Substitutions in a minibinder against an Actinomycetes DNA-binding response regulator

The starting design is an 82-residue helical minibinder that meets its target through its first two helices and the loop between them. The target is a DNA-binding response regulator from Actinomycetes, and the sequence used may cover only part of the protein. All structures and binding outcomes described here are computed, and none comes from a measurement.

Target sequence: MRVLVVGGGAESVAPLIRRLRAHGYDTVHVDTGARALAAYRGTDLVLLDLQLPDIGGLEVCRGIRSTDDVPVIAFAAPDAEHTRVLALRAGADDCMDKPYRLPELMARIDAVMRRSRPCPKDEFPTVSYGPLRIDVISREVRLHGRPIALTRKEFDLLYRLALHRGEVVSRQRLMAEIWGDPLNHPAGRQATRTIDTHVSKLRGKLGVNSWIETVRGVGFRLGHD

Starting design: SRRAERQLRFVKSALETLARAFKYGYDEDDVDFILEFAADVDEELGREARRIYEAARRSGDPEEFKRELDRLVERFERRLAQ

Here is the predicted structure of the unmutated complex.
Amino acid sequence: MRVLVVGGGAESVAPLIRRLRAHGYDTVHVDTGARALAAYRGTDLVLLDLQLPDIGGLEVCRGIRSTDDVPVIAFAAPDAEHTRVLALRAGADDCMDKPYRLPELMARIDAVMRRSRPCPKDEFPTVSYGPLRIDVISREVRLHGRPIALTRKEFDLLYRLALHRGEVVSRQRLMAEIWGDPLNHPAGRQATRTIDTHVSKLRGKLGVNSWIETVRGVGFRLGHD
Amino acid sequence: SRRAERQLRFVKSALETLARAFKYGYDEDDVDFILEFAADVDEELGREARRIYEAARRSGDPEEFKRELDRLVERFERRLAQ
């Protein structure tokens, strides 16, 4: 398993790199956003400092997500917590404030890696909902036979709503099921902004707003064309 | 004061992010979030930042936008010193 560590000085990231290697990860460290964009392909995890000297960590996260679904954990500076929300909205899997504790980071890596691994294909059915077809094994979606390209988070959102067809799923439940334990993620307003951003993107990709119904004060449910 | 110093750091960080959002073309929802974050620190600052952003959209000059934001930080800093 290969991990790209982006940002920080070599001395400051050395303990992290040693801990990752002790857990069997191959590690590559780059100190700029430009080098991160050249190096992320073929890696299994990106650890991304949002404060970079050249193009910035948010631009790196957005660049990675434009072409790849590799897991990303971002690190925000103490005075820049708004960038944590922006990173999650851009599709980062997790974000921590600096300074972080190494044991906690390792636990978050484990959680992110468990969620991002596909299951054996013979354990999951294809889910059908009218003209919508969701293949859980391949993580492919078709609407009226046309393929729809979704990110991991958008796919998970659609799939969770399809599993609960006819039911309204709260923002808090969606946040927990897709981004993990709410104790380790933003709550309240930040969770609302993250879920609403992904719902908006998913609606756009599905082509009509009626595919995802908002139930004011309660949450979301899968609808119809 | 310590509160004023913290507010200034948050404002500088938010407006730097806004300058990057303009330069790299973030979508309007992300721009609105950054402006709301600035307004949460100081309501007048948020209004001024939005006005400067809307004017910059018409001109399209990232360097002038950054200069206007730097001036806004200076005005905010002077206000905190009162």

Residues named below with numbers under 50 belong to the binder, and the rest to the target. On binder helix 1, R9 and F10 lie against target loop residue D79, T17 hydrogen-bonds to H82, and R20 and Y24 reach E59. Y26, in the binder loop, rests on the target helix bearing L58, E59 and R62. On helix 2, F33, I34 and F37 cover a largely nonpolar patch around H82, V85 and L86, while D30 and E36 form salt bridges with R89 and R193, respectively.

Trial 1. R9H/F33E/F37L is predicted to be very harmful, and the starting design remains the running best. The variant cannot be placed reliably on the target. Histidine is shorter than R9 and mostly uncharged, so it is poorly suited to the salt bridge with target D79. Glutamate brings a charge to where F33 covers V85 and L86, and leucine replaces the ring that lies on E81 and H82. Any of these could contribute.

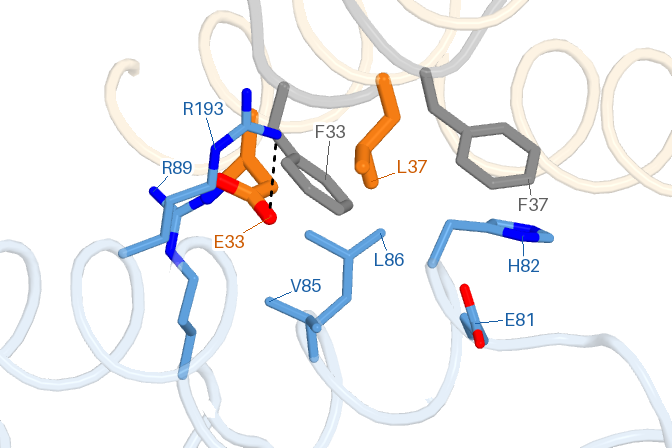
F33E and F37L near target H82, V85 and L86, with old side chains in gray, new ones in orange and target residues in blue. Each close-up shows one of several predicted models, with close polar atoms joined by dashes; the description keeps to bonds found in a majority of the models.

Trial 2. With T17Q/Y24R/F37T, predicted binding is much weaker, and the set is discarded. No dependable binding arrangement emerges. Glutamine may be too long to reproduce the hydrogen bond from T17 to target H82, and threonine offers far less surface than F37. Arginine at 24 could in principle pair with target E59, but no benefit shows in this combination.

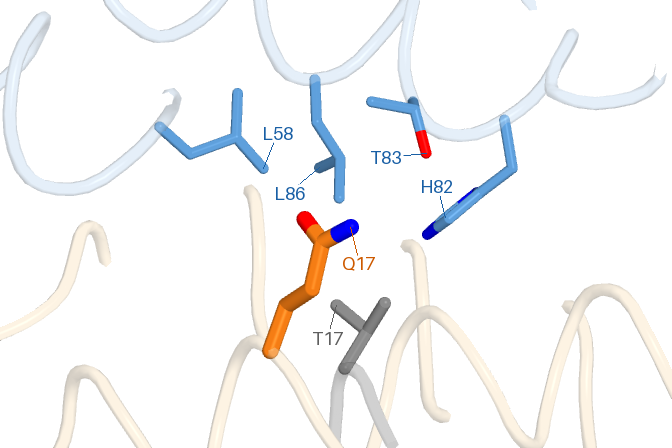
T17Q beside target L58, H82, T83 and L86.

Trial 3. Y26F makes the design far less likely to bind, by the model, and is not kept. The substitution removes only the hydroxyl of the loop tyrosine, which hydrogen-bonds to target E59 while the ring lies against L58, E59 and R62. The variant's position on the target is uncertain, but the result suggests that a ring without a hydrogen-bond donor is insufficient here.

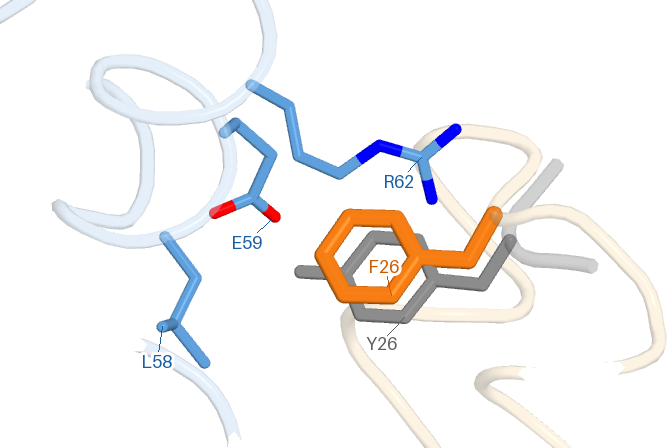
Y26F with target L58, E59 and R62.

Trial 4. F10R is predicted to strengthen binding and becomes the running best. Like the phenylalanine, the arginine on helix 1 lies against target D79, and it adds a salt bridge to E81. A long, positive side chain plausibly suits this acidic stretch better than a nonpolar ring. Elsewhere, the backbone of D29 loses its hydrogen bond to target R89.

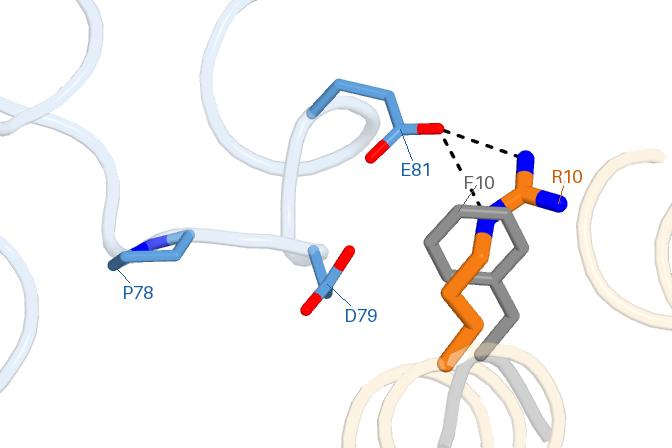
F10R alongside target P78, D79 and E81.

Trial 5. R10E/Y26Q is predicted to weaken binding sharply, so the F10R design stays. The model finds no convincing placement. Glutamate at 10 would face target D79 and E81 with a like charge, and glutamine at 26 can donate a hydrogen bond but lacks a ring to lay against R62. The two effects cannot be separated.

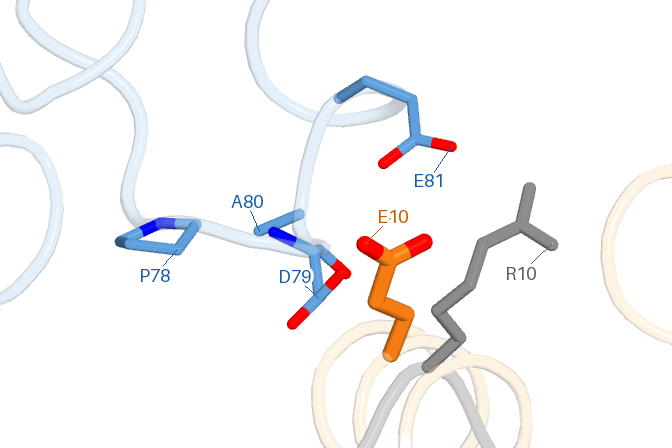
R10E near target D79 and E81, with the variant laid onto the earlier design's pose.

Trial 6. Predicted binding is much weaker with Y26W, which is not adopted. In the running best, Y26 hydrogen-bonds to target E59 and touches R62. Tryptophan retains an aromatic surface and a donor, but it is bulkier and holds that donor in a different place. The variant has no reliable bound structure, so contacts cannot show what goes amiss.

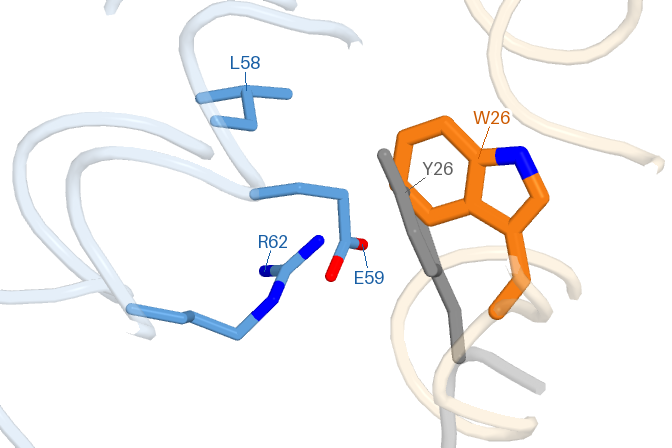
Y26W next to target L58, E59 and R62.

Trial 7. R10G/F33H/E36Q is far less likely to bind, by the model, and the running best is unchanged. Its placement is again unresolved. Glycine gives up the salt bridge to target E81 and tends to destabilize helices. On helix 2, histidine is more polar than the phenylalanine covering V85 and L86, and glutamine lacks the charge with which E36 pairs with R189 and R193. Each is a plausible cost.

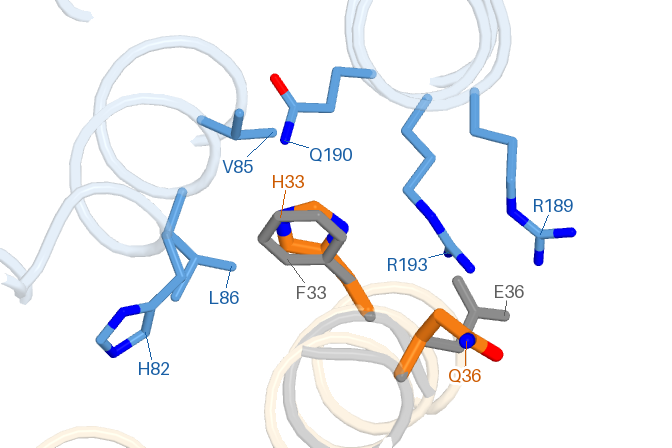
F33H and E36Q near target V85, L86, R189 and R193, with the variant laid onto the earlier design's pose.

Trial 8. Y26W/D29E/F33I is predicted to be helpful, and all three substitutions join F10R in the running best. W26 keeps the hydrogen bond to target E59 and lies against L58, E59 and R62. Where D29 reaches R193 through its backbone, the longer E29 forms a salt bridge with it and also touches R89. I33 gives up the phenylalanine's contacts with H82, V85 and Q190 but holds L86 and R193 and adds R89. On helix 1, R6 gains a salt bridge with E81 and S13 meets A80, while R20 loses its pairing with E59. Because Y26W alone is predicted to be very harmful, the tryptophan appears to depend on one or both of the helix 2 changes.

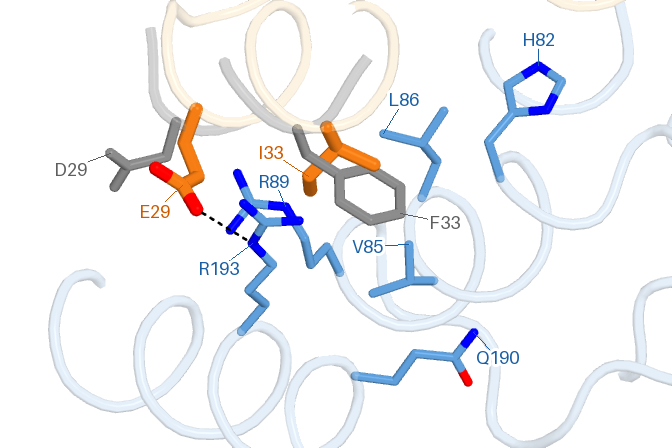
F33I and D29E facing target V85, L86, R89 and R193.

Trial 9. R10F/S13N is predicted to weaken binding greatly and is set aside. F10 still touches target D79 but cannot form the salt bridge to E81. Nearby on helix 1, N13 exchanges the serine's contact with A80 for a hydrogen bond to the D79 backbone. F37 gains contact with V85, and E29 loses its salt bridge with R193. The outcome agrees with a preference for arginine at 10, although the asparagine may share the cost.

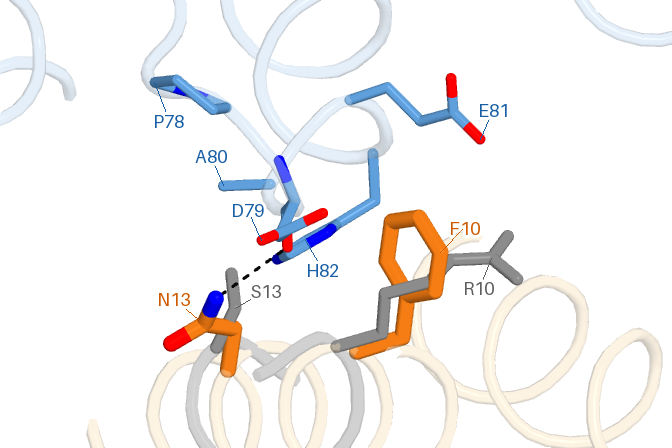
S13N and R10F beside target D79, A80 and E81.

Trial 10. D30M leaves predicted binding much weaker, and the aspartate is retained. From helix 2, D30 forms salt bridges with target R62 and R89 while touching L86. Methionine rests against L86 and R89 but offers no charge. E29 switches its salt bridge from R193 to R89, and S13 leaves A80. Nonpolar contact seems a poor replacement for a carboxylate between these arginines.

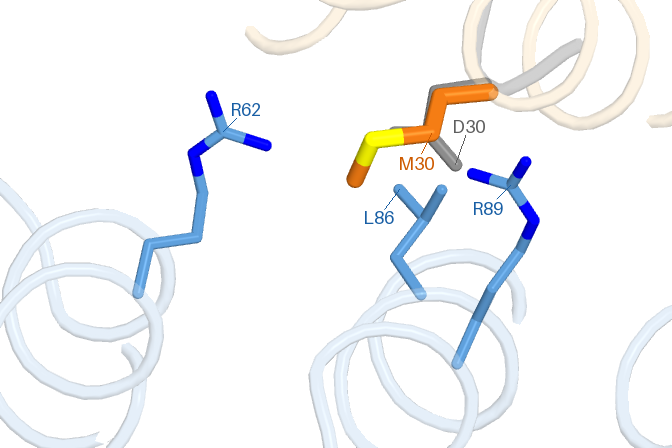
D30M among target R62, L86 and R89.

Trial 11. D32L/A49G is more likely to bind, by the model, and both substitutions are carried forward. D32 on helix 2 has no persistent target contact, whereas leucine lies against R193, whose long side chain offers some nonpolar surface. Position 49, on helix 3, makes no lasting contact as either residue. R20 gains hydrogen bonds to the backbone of target D54 and I55. The R6 salt bridge with E81 is lost, as is the packing of W26 with E59 and of I34 with L86. The gain cannot be assigned to either substitution.

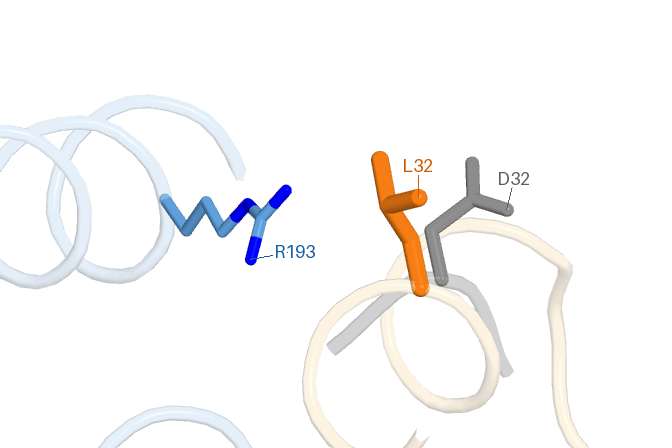
D32L beside target R193.

Trial 12. R10S/S13N/D30E is predicted to be very harmful and is dropped. S10 hydrogen-bonds to the backbone of target D79 but forfeits the salt bridge with E81. N13 keeps the serine's contacts with D79 and A80 and adds hydrogen bonds to P78 and H82, while E30 preserves the aspartate's contacts. However, R6 loses its salt bridge with D79, R9 no longer lies against that residue, and R20 lets go of D54. Weaker charge pairing along helix 1 may outweigh the new hydrogen bonds.

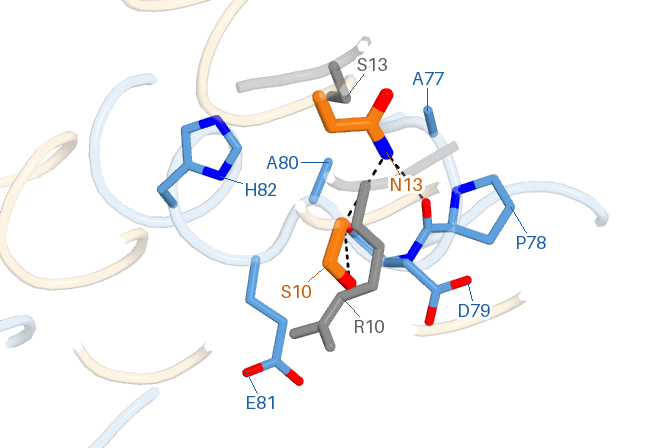
S13N and R10S along target residues A77 to H82.

Trial 13. R20Q/L32D is predicted to be harmless, with no clear gain, so the running best stands. Q20 on helix 1 loses the arginine's hydrogen bonds to the backbone of target D54 and I55, and D32 loses the leucine's contact with R193. Unless the substitutions offset each other, neither interaction matters much. This casts doubt on the leucine contact as the explanation for trial 11.

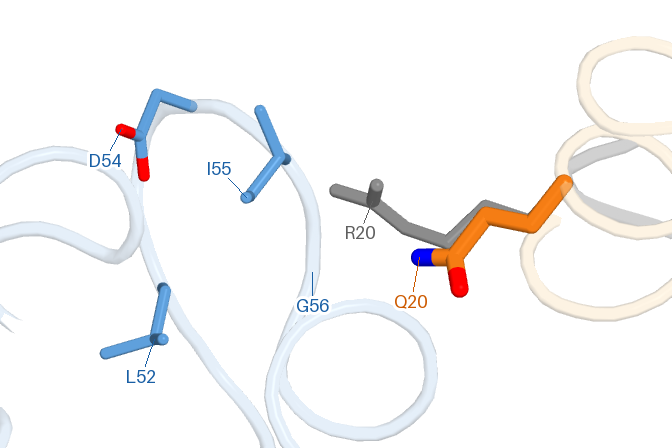
R20Q near target L52, D54, I55 and G56.

Trial 14. E36Y is predicted to weaken binding and is not kept. The helix 2 glutamate forms salt bridges with target R189 and R193, whereas tyrosine only grazes Q190. W26 regains close contact with E59, and S13 loses its hydrogen bond to the D79 backbone. The lost charge pairing is the likeliest cause.

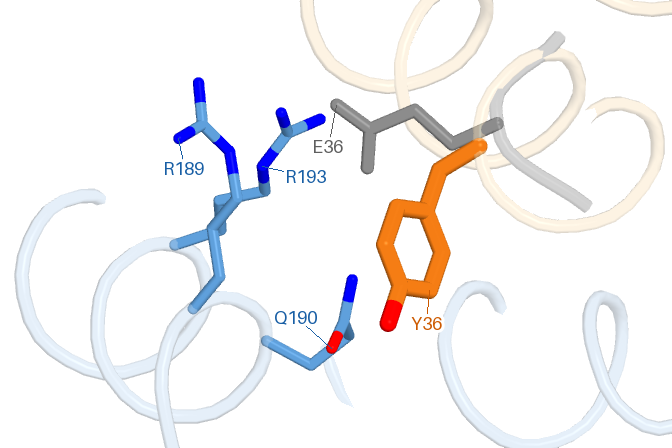
E36Y with target R189, Q190 and R193.

Trial 15. With S13A/E29V the design is much less likely to bind, by the model, and the running best is retained. The variant does not settle into a trustworthy position. Alanine lacks the hydroxyl that can hydrogen-bond to the backbone of target D79. Valine cannot form the salt bridge to R193 and is less suited to a helix than glutamate. Either loss, or both, may be responsible.

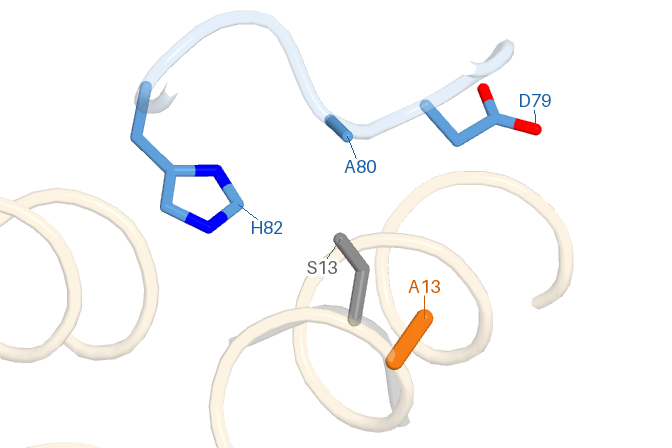
S13A near target D79, A80 and H82, with the variant laid onto the earlier design's pose.

Trial 16. R6K leaves predicted binding about the same, and the arginine stays. Early in helix 1, R6 forms a salt bridge with target D79, and lysine touches that residue without forming one. Keeping a positive charge near the acidic loop may be sufficient, or the position may simply contribute little.

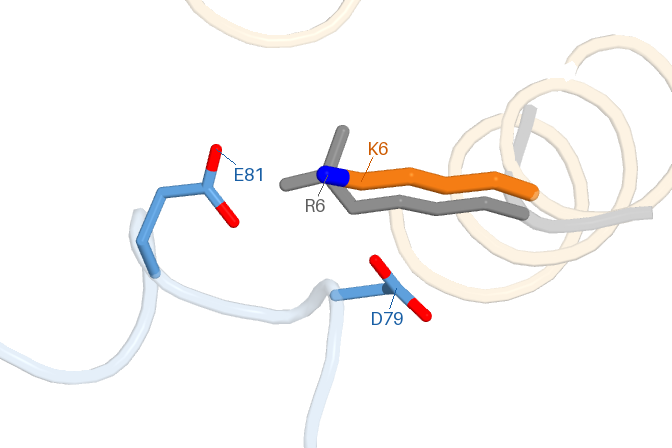
R6K beside target D79 and E81.

Trial 17. L32E is predicted to be harmless but no improvement, and it is not carried forward. Glutamate only brushes target R193, forming no salt bridge despite its complementary charge, and R20 loses its hydrogen bond to the D54 backbone. Together with trial 13, this suggests that position 32 is a tolerant site at the interface edge.

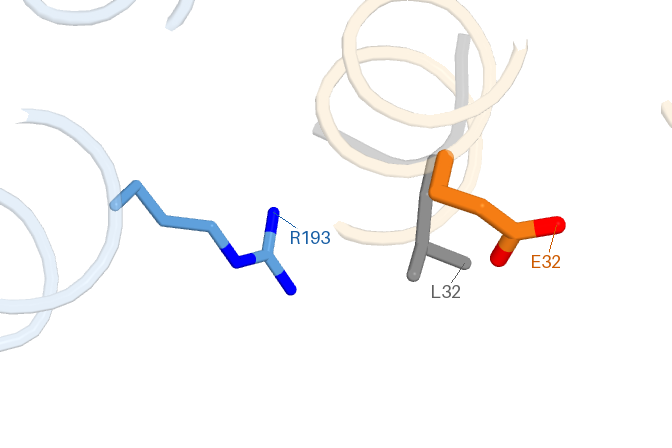
L32E next to target R193.

Trial 18. Predicted binding is weaker with I34L, so the isoleucine is kept. In the running best, this helix 2 residue makes only glancing contact with target H82 and L86. Leucine sits more firmly against H82, but E29 loses its salt bridge with R193. The altered branching might shift the helix, though the local contacts do not explain the result.

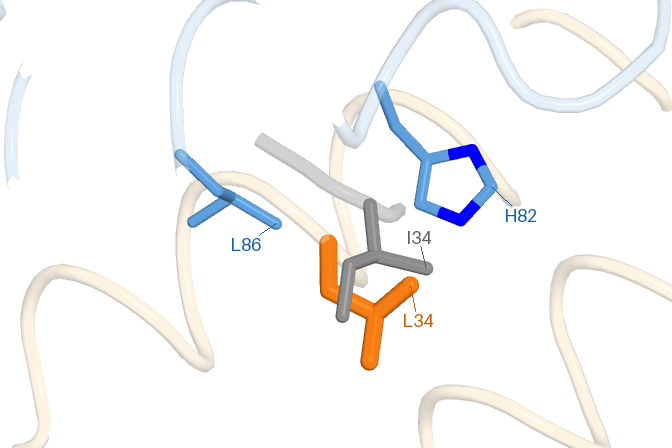
I34L near target H82 and L86.

The overall best is the design from trial 11, which carries F10R/Y26W/D29E/D32L/F33I/A49G. Its interface is modelled with confidence, and its predicted binding is far stronger than that of the starting design.

Final design: SRRAERQLRRVKSALETLARAFKYGWDEEDVLIILEFAADVDEELGREGRRIYEAARRSGDPEEFKRELDRLVERFERRLAQ

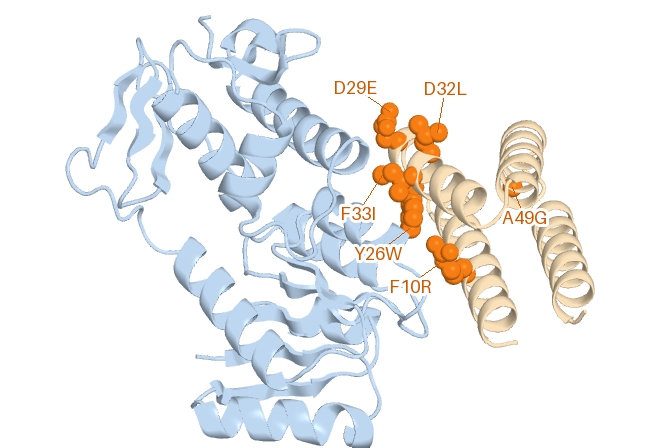
The whole final complex, with the target in pale blue, the binder in pale orange and side chains that differ from the start as orange spheres.

The predictions favor a binder that matches the target's charges on either side of a nonpolar center. Helix 1 should present positive side chains to target D79 and E81, with the clearest evidence for arginine at 10, accompanied by R9 and by arginine or lysine at 6. Helix 2 should present acidic side chains to target R62, R89, R189 and R193. Single substitutions support D30 and E36, while the case for E29 rests on combined changes.

Between these regions, the favored design places nonpolar I33 and F37 over target H82, V85 and L86, keeps isoleucine at 34, and uses small, polar S13 and T17 against D79, A80 and H82. Of these, only position 34 is tested alone. Position 26 appears to need an aromatic side chain that can donate a hydrogen bond to target E59, with tryptophan favored only in the company of D29E/F33I. Positions 20 and 32 seem more permissive. The predictions argue against phenylalanine at 26, uncharged replacements at 30 or 36, and giving up arginine at 10. Polar residues at 33 also look unpromising, although they appear only alongside other substitutions.